Designing an antibody Fv against a GIY-YIG nuclease family protein

The target is a GIY-YIG nuclease family protein from a Bacteroidia bacterium, possibly a single domain of it: MGWLYILYSKKADRFYIGSTAYPVEQRLRKHLTNHRGYTSRFKDWVIAYKELYGTYNEARKREMELKRSKDR

The starting Fv, numbered sequentially along each chain, is: VH: QVQLQESGPGLVAPSQSLSITCTVSGFSLTDYTVNWVRQPPGKGLEWLGMIYPDGDTDYNSALKSRLSISKDNSKSQVFLKMNSLHTDDTARYYCARSRRLVMDYWGQGTTLTVSS VL: DIVLTQSPASLSASVGETVTITCRASGNLLIFLAWYQQKQGKSPQLLVYYISRLADGVPSRFSGSGSGTQYSLKINSLQPEDFGSYYCQHTLSDPVTFGGGTKLEIK

Co-folded model of the target and the binder:
Amino acid sequence: MGWLYILYSKKADRFYIGSTAYPVEQRLRKHLTNHRGYTSRFKDWVIAYKELYGTYNEARKREMELKRSKDR
Amino acid sequence: QVQLQESGPGLVAPSQSLSITCTVSGFSLTDYTVNWVRQPPGKGLEWLGMIYPDGDTDYNSALKSRLSISKDNSKSQVFLKMNSLHTDDTARYYCARSRRLVMDYWGQGTTLTVSS
Amino acid sequence: DIVLTQSPASLSASVGETVTITCRASGNLLIFLAWYQQKQGKSPQLLVYYISRLADGVPSRFSGSGSGTQYSLKINSLQPEDFGSYYCQHTLSDPVTFGGGTKLEIK
């Protein structure tokens, strides 16, 4: 089982895309306590979207597809 | 009452630079993202870039080398600068407020003509 | 980049008819699609966000739907004030991308 999830910060008006094998609420707590990386800049992240996949690798593949659609 | 209003030079020669100001009221620039969108005559909408509440920016990658977006929160103004203008940059330029990337209020737009 | 392809490019219809405008995406948009209306000579206005949620003040004759790569805006019982252009927009990926537009004209 794996989750694709999207977090939103109202303070930043920003989205963050991730995947996890754990409950998304548990993963969110790690984002809120992490002192490194993009999500550590803000403490008001909430779950905006989540989608269950049969495996973590399926969810991760989906995450990578969404991130590859970003223009550089 | 939420309002956005663009002001710019109207007519500019090729190779020169554009500066357009978006003046906002009814909301704080520290709470909302502001986007720039243009529309060439008879054509569709093209997103140019945006400036987040914290001042970070994102740009349309095709135009990024020529664009700069900045703001003055205390004056409630957002600025669009574009260098090396071409005739293809002729368009109506809008600023639009957004949250969660949904643009709920737009200015009236200002027309830029790039012509010799 | 996500490419949004709208169809039809233009549409003629009579007052009272029901019309549907489509937006096809080159990738799955999840829930991050919006629709804007632009009346002739005016600024765009938000109609629908997150596929199917109506913006404040938008009449219930407008509805959005879709999933994956195919999305639609439906206008029931077309009114005179509904003429203009309609744009879909992807709101998650950078760059923000608009569809090419659909011009709705009175027959």

All structures and binding outcomes described here come from computation, not from measurement.

What does VH R99Q with VL L30V/T91S/S93V do to the starting design? Predicted affinity rises. VH Arg99 in CDR-H3 sits near the like charge of target Lys10, and a neutral glutamine plausibly relieves that repulsion. In CDR-L3, VL Val93 rests on target Leu66, whereas the serine meets target Ser69. In CDR-L1, VL Val30 gives up the leucine's contacts with target Tyr49 and Leu66, but VL Leu29 now reaches target Glu65 and Leu66. VL position 91 stays off the target. No single mutation can take the credit, and all four enter the reference, the best design so far.

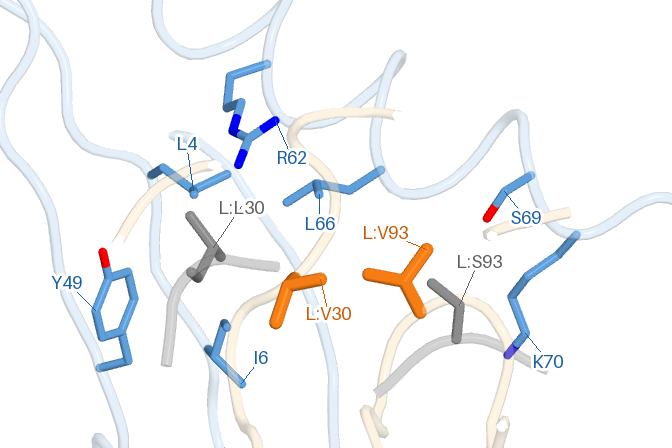
VL S93V and L30V near target Tyr49, Leu66 and Ser69, with old side chains in gray, new ones in orange and target residues in blue. Dashes in these pictures mark polar contacts in a single prediction; the discussion ignores those that don't recur across predictions.

How does VH T33Q/D56Q compare with that reference? It is predicted to bind far more weakly, and it cannot be placed reliably on the target. In the reference, VH Thr33 in CDR-H1 hydrogen-bonds to target Asp13, and VH Asp56 in CDR-H2 forms salt bridges with target Arg14 and Arg41. Glutamine may be too long for the first role and lacks the charge for the second. The reference stands.

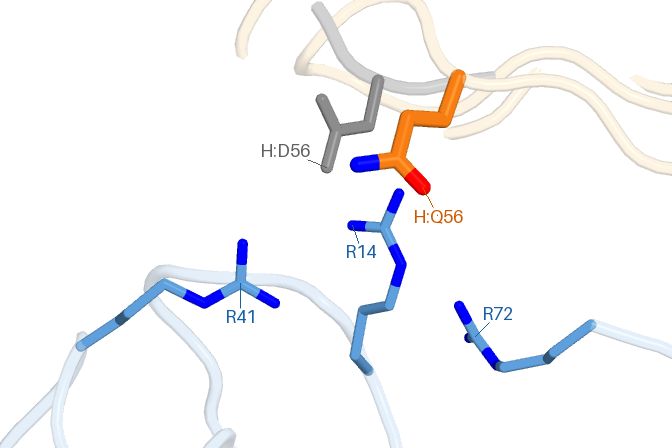
VH D56Q beside target Arg14, Arg41 and Arg72.

What if VL I31R is combined with the reversions VH Q99R and VL S91T/V93S? Predicted affinity falls, and the mutant is set aside. VH Arg99 is again close to target Lys10. VL Arg31 lies against target Tyr49, replacing the isoleucine's nonpolar contacts with target Ile6 and Leu66, and VL position 93 moves from target Leu66 to Lys70. Renewed repulsion and poorer hydrophobic packing could both contribute.

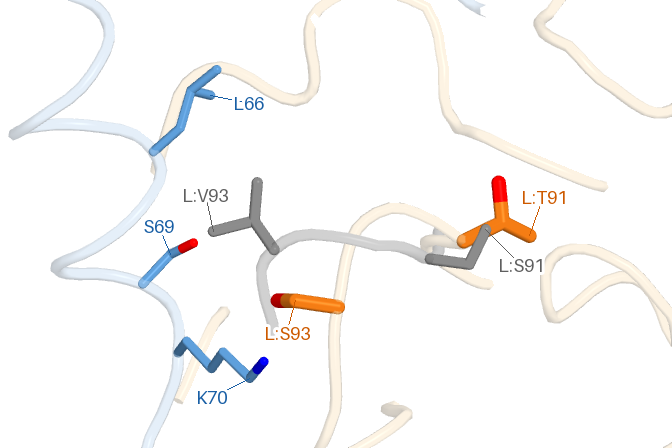
VL V93S and S91T with target Leu66, Ser69 and Lys70.

How do the aromatic side chains of VL I31F/V96W fare? The modelled interface deteriorates, so the reference is unchanged. VL Phe31 meets target Phe15 and Tyr49 instead of Ile6 and Leu66, while VL position 96 in CDR-L3 has no lasting target contact in either form. Nearby, VL Val30 and Phe32 gain packing, but VL Leu29 leaves target Glu65 and Leu66. This mixed exchange does not clearly explain the result.

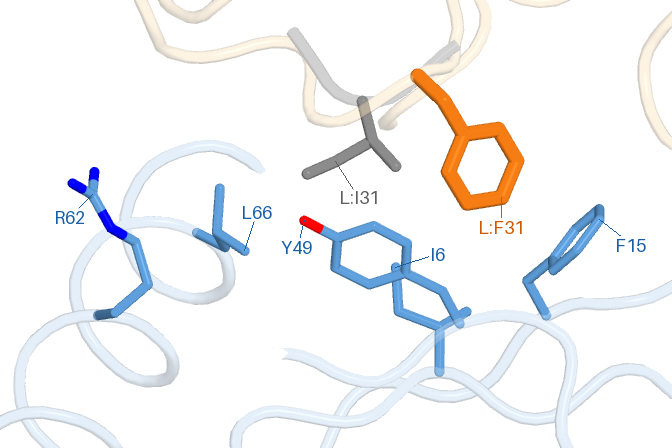
VL I31F among target Ile6, Phe15, Tyr49 and Leu66.

What follows from the acidic substitutions VH D54E/S98D? They are predicted to destabilize the complex severely, leaving no dependable binding geometry, and are dropped. VH Asp54 in CDR-H2 pairs with target Arg14 and Arg41, and glutamate keeps the charge but may overshoot them. VH Ser98 in CDR-H3 grazes target Asp13, so an aspartate there could set acid against acid.

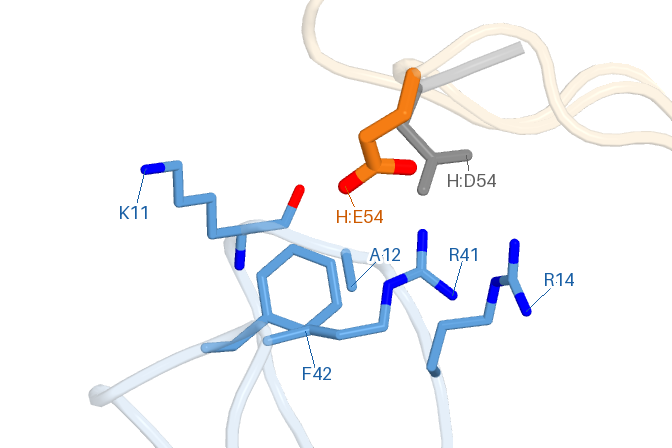
VH D54E, laid onto the reference's pose, near target Arg14, Arg41 and Phe42.

And if both of those CDR-H2 aspartates give way to uncharged residues, in VH D54V/D56Y? Predicted affinity is lower. VH Val54 packs against target Phe42, and VH Tyr56 lies along target Arg14 and Arg41, hydrogen-bonding to the latter. These contacts apparently do not repay the lost salt bridges to this basic patch, and the aspartates stay.

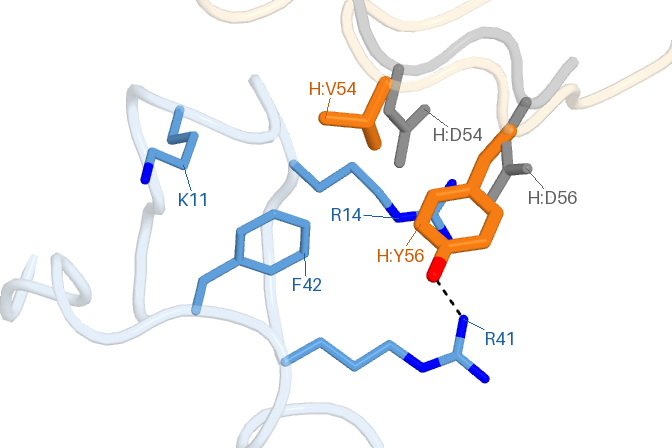
VH D54V and D56Y with target Arg14, Arg41 and Phe42.

What is the effect of the smaller side chains in VH Y52A/R100V? Predicted affinity falls steeply, and the mutant, whose placement becomes uncertain, is discarded. In the reference, VH Tyr52 in CDR-H2 leans on target Arg14, while VH Arg100 in CDR-H3 covers target Tyr8 and Phe15 and makes a backbone hydrogen bond to target Asp13. Alanine and valine probably lack the reach to preserve that packing.

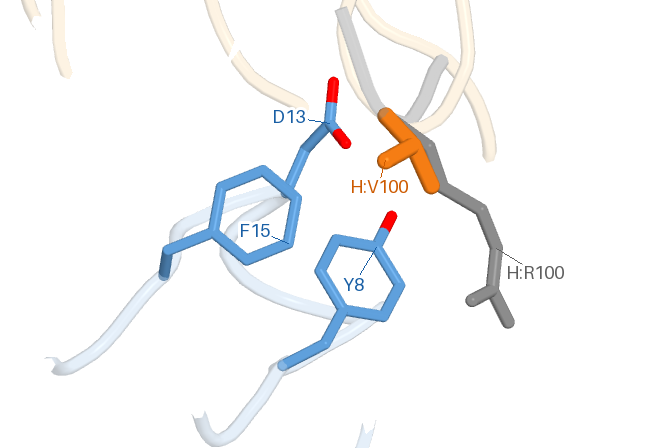
VH R100V next to target Tyr8, Asp13 and Phe15.

How does the complex respond to the new charges of VH P53R/L101E? This mutant is predicted to bind much more weakly and is not kept. VH Pro53 sits on target Ala12 and Asp13, whereas the arginine hydrogen-bonds to the backbone of target Lys10 and Lys11. VH Glu101 still touches target Phe15 and adds a salt bridge to target Lys70. The contacts alone do not explain the drop. Possible costs are a less rigid CDR-H2, an arginine among lysines, and a carboxylate losing water against an aromatic ring.

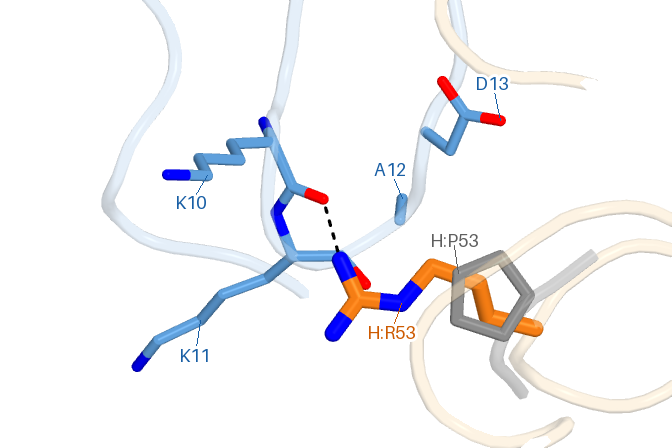
VH P53R alongside target Lys10, Lys11, Ala12 and Asp13.

What about VH Y52F/P53D, both in CDR-H2? The modelled interface deteriorates badly, with no trustworthy docked arrangement, and the reference holds. Phenylalanine removes only the hydroxyl from the ring that meets target Arg14, while aspartate replaces a rigid proline with a negative charge beside target Asp13. Repulsion is plausible, though a role for the hydroxyl cannot be excluded.

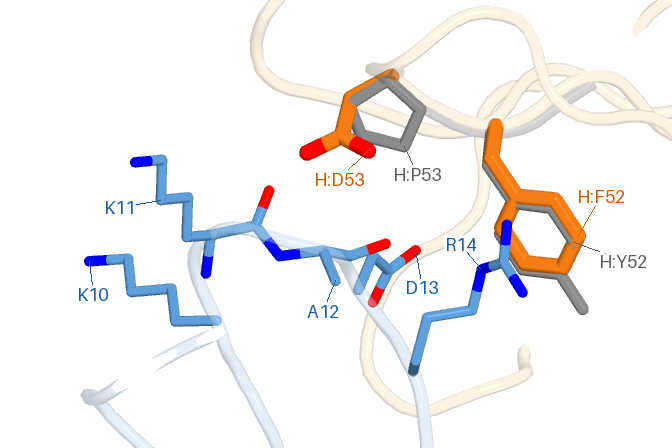
VH Y52F and P53D, laid onto the reference's pose, near target Ala12, Asp13 and Arg14.

What happens when VL I31F is paired with VH L101N? The mutant is predicted to bind more tightly and becomes the reference. VH Asn101 keeps the leucine's contact with target Phe15 using a polar, uncharged side chain. VL Phe31 trades target Ile6 and Leu66 for Tyr49, a reasonable partner for an aromatic ring, while VL Val30 picks up target Ile6 and VL Ile2 reaches target Ser69. Since VL I31F also appears in a mutant of lower predicted affinity, the accompanying mutation seems to matter.

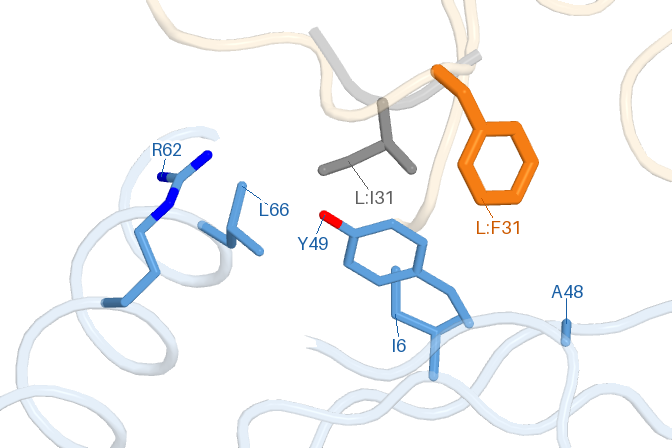
VL I31F with target Ile6, Tyr49 and Leu66.

Where does VH S98R with VL D94Y lead? Predicted affinity is far lower, no well-defined complex emerges, and neither mutation is retained. VL Asp94 in CDR-L3 lies against target Lys70, so tyrosine removes a potentially helpful charge. Arginine may also crowd the spot where the small VH Ser98 skims target Asp13.

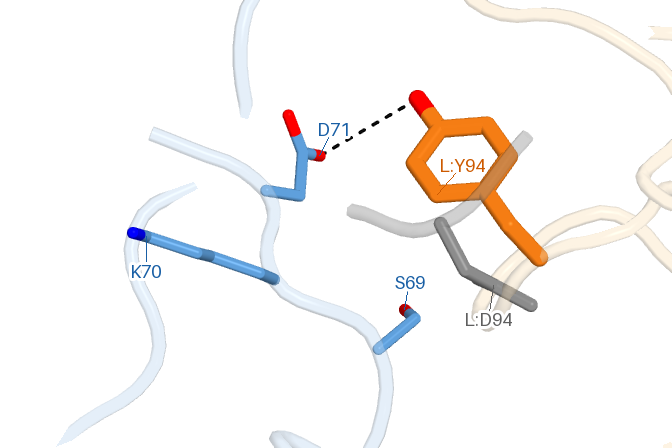
VL D94Y near target Ser69, Lys70 and Asp71.

Does anything change with VH D104Q and VL V96W, in CDR-H3 and CDR-L3? The pair is predicted to stabilize the complex and joins the reference. Neither position holds a steady contact with the target before or after, so the effect is presumably indirect, perhaps through loop shape or the pairing of VH with VL. Elsewhere, VL Phe31 gains target Phe15 and VL Val93 gains target Ser69, while VL Leu92 eases off target Phe15 and Ile17. VL I31F and V96W, unfavorable together earlier, now coexist in a different background.

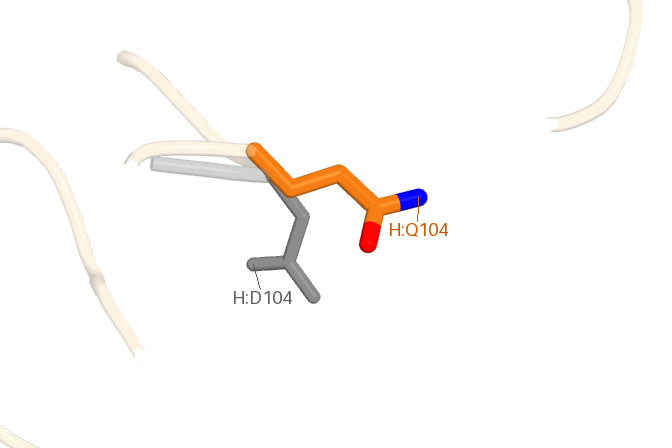
VH D104Q, with no target residue close enough to be drawn.

How does VH T33K/N101L behave? Predicted affinity falls sharply and the binding mode is left unresolved, so the reference remains. Leucine at VH position 101 supports a well-defined complex in earlier designs, which points suspicion at the lysine. Although its charge complements target Asp13, it may, like glutamine, be too long to replace the threonine's hydrogen bond.

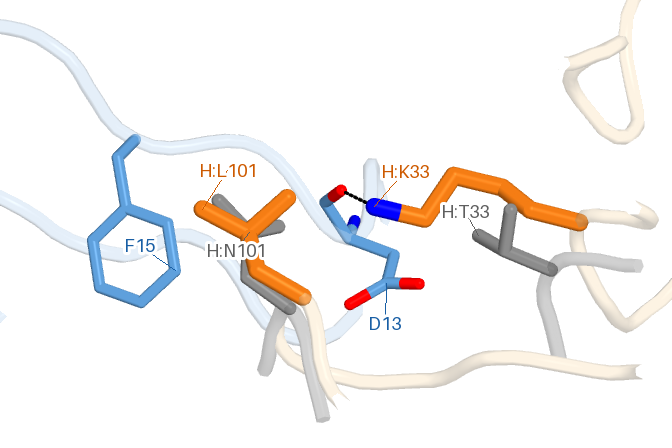
VH T33K and N101L with target Asp13 and Phe15.

What does VL L92K/D94S do in CDR-L3? It is predicted to weaken binding and is left behind. VL Lys92 packs against target Leu66 and hydrogen-bonds to its backbone, where the leucine only brushes the surface. However, VL Ser94 loses the aspartate's light touch on target Ser69, Lys70 and Asp71, and VL Val30 leaves target Ile6. A more positive loop may suit this lysine- and arginine-rich stretch poorly.

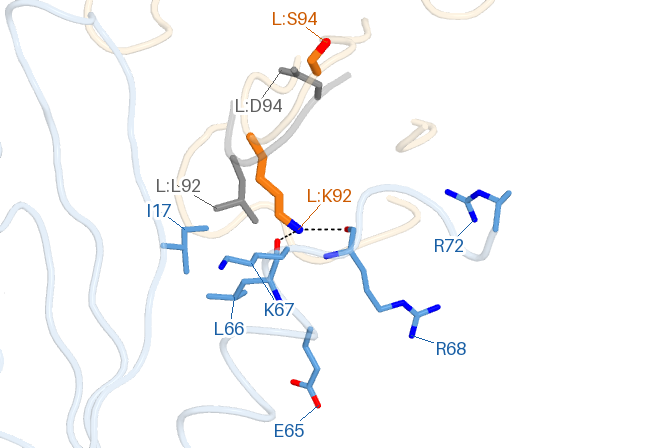
VL L92K and D94S near target Ile17, Leu66, Lys67 and Arg68.

What comes of VH Y52W/D58Y/R100F together with VL F32V? The modelled interface deteriorates, and the reference is kept. VH Trp52 stays on target Arg14, hydrogen-bonds to the backbone of target Asp13 and, like VH Tyr58, reaches target Arg72. But VH Phe100 holds target Tyr8 without Phe15, VL Val32 loses the phenylalanine's contacts with target Ile6 and Phe15, and VH Asp56 loses its salt bridge to target Arg41. These losses appear to outweigh the gains.

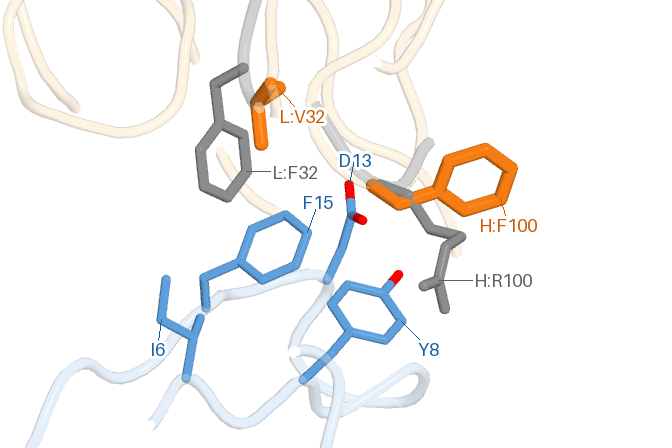
VH R100F and VL F32V with target Ile6, Tyr8, Asp13 and Phe15.

The best design overall carries VH R99Q/L101N/D104Q and VL L30V/I31F/T91S/S93V/V96W, and is predicted to bind far more tightly than the start: VH: QVQLQESGPGLVAPSQSLSITCTVSGFSLTDYTVNWVRQPPGKGLEWLGMIYPDGDTDYNSALKSRLSISKDNSKSQVFLKMNSLHTDDTARYYCARSQRNVMQYWGQGTTLTVSS VL: DIVLTQSPASLSASVGETVTITCRASGNLVFFLAWYQQKQGKSPQLLVYYISRLADGVPSRFSGSGSGTQYSLKINSLQPEDFGSYYCQHSLVDPWTFGGGTKLEIK

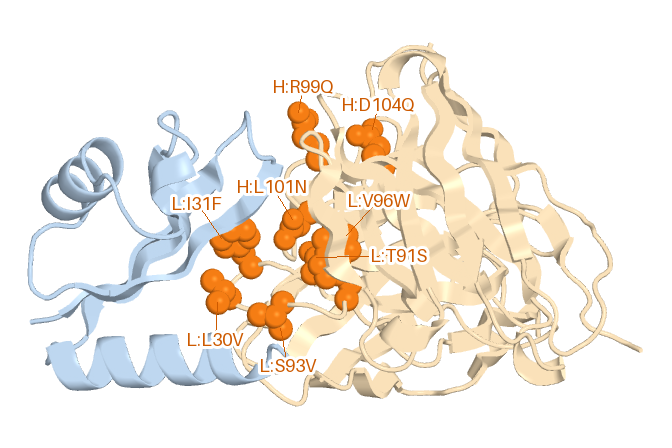
The whole final complex, with the target in pale blue, the binder in pale orange and side chains that differ from the start as orange spheres.

What, then, does this target want from a binder? On VH, the predictions favor short acidic side chains at 54 and 56 facing target Arg14 and Arg41, Tyr52 against target Arg14, and the compact Thr33 and Pro53 beside target Asp13. They also favor the long VH Arg100 across target Tyr8 and Phe15, flanked by neutral amides at 99 and 101. On VL, they favor hydrophobic Val30, Phe31 and Phe32 over target Ile6, Phe15, Tyr49 and Leu66, with Val93 by target Ser69 and Lys70. VH Gln104 and VL Trp96 may help indirectly.

Because the mutations come in groups, each preference is an inference. With that caution, the predictions argue against long side chains at VH 33, charges at VH 53, 98 or 101, a positive charge at VH 99 and a more positive CDR-L3. They also disfavor trading the CDR-H2 salt bridges or the packing around target Phe15 for new contacts elsewhere.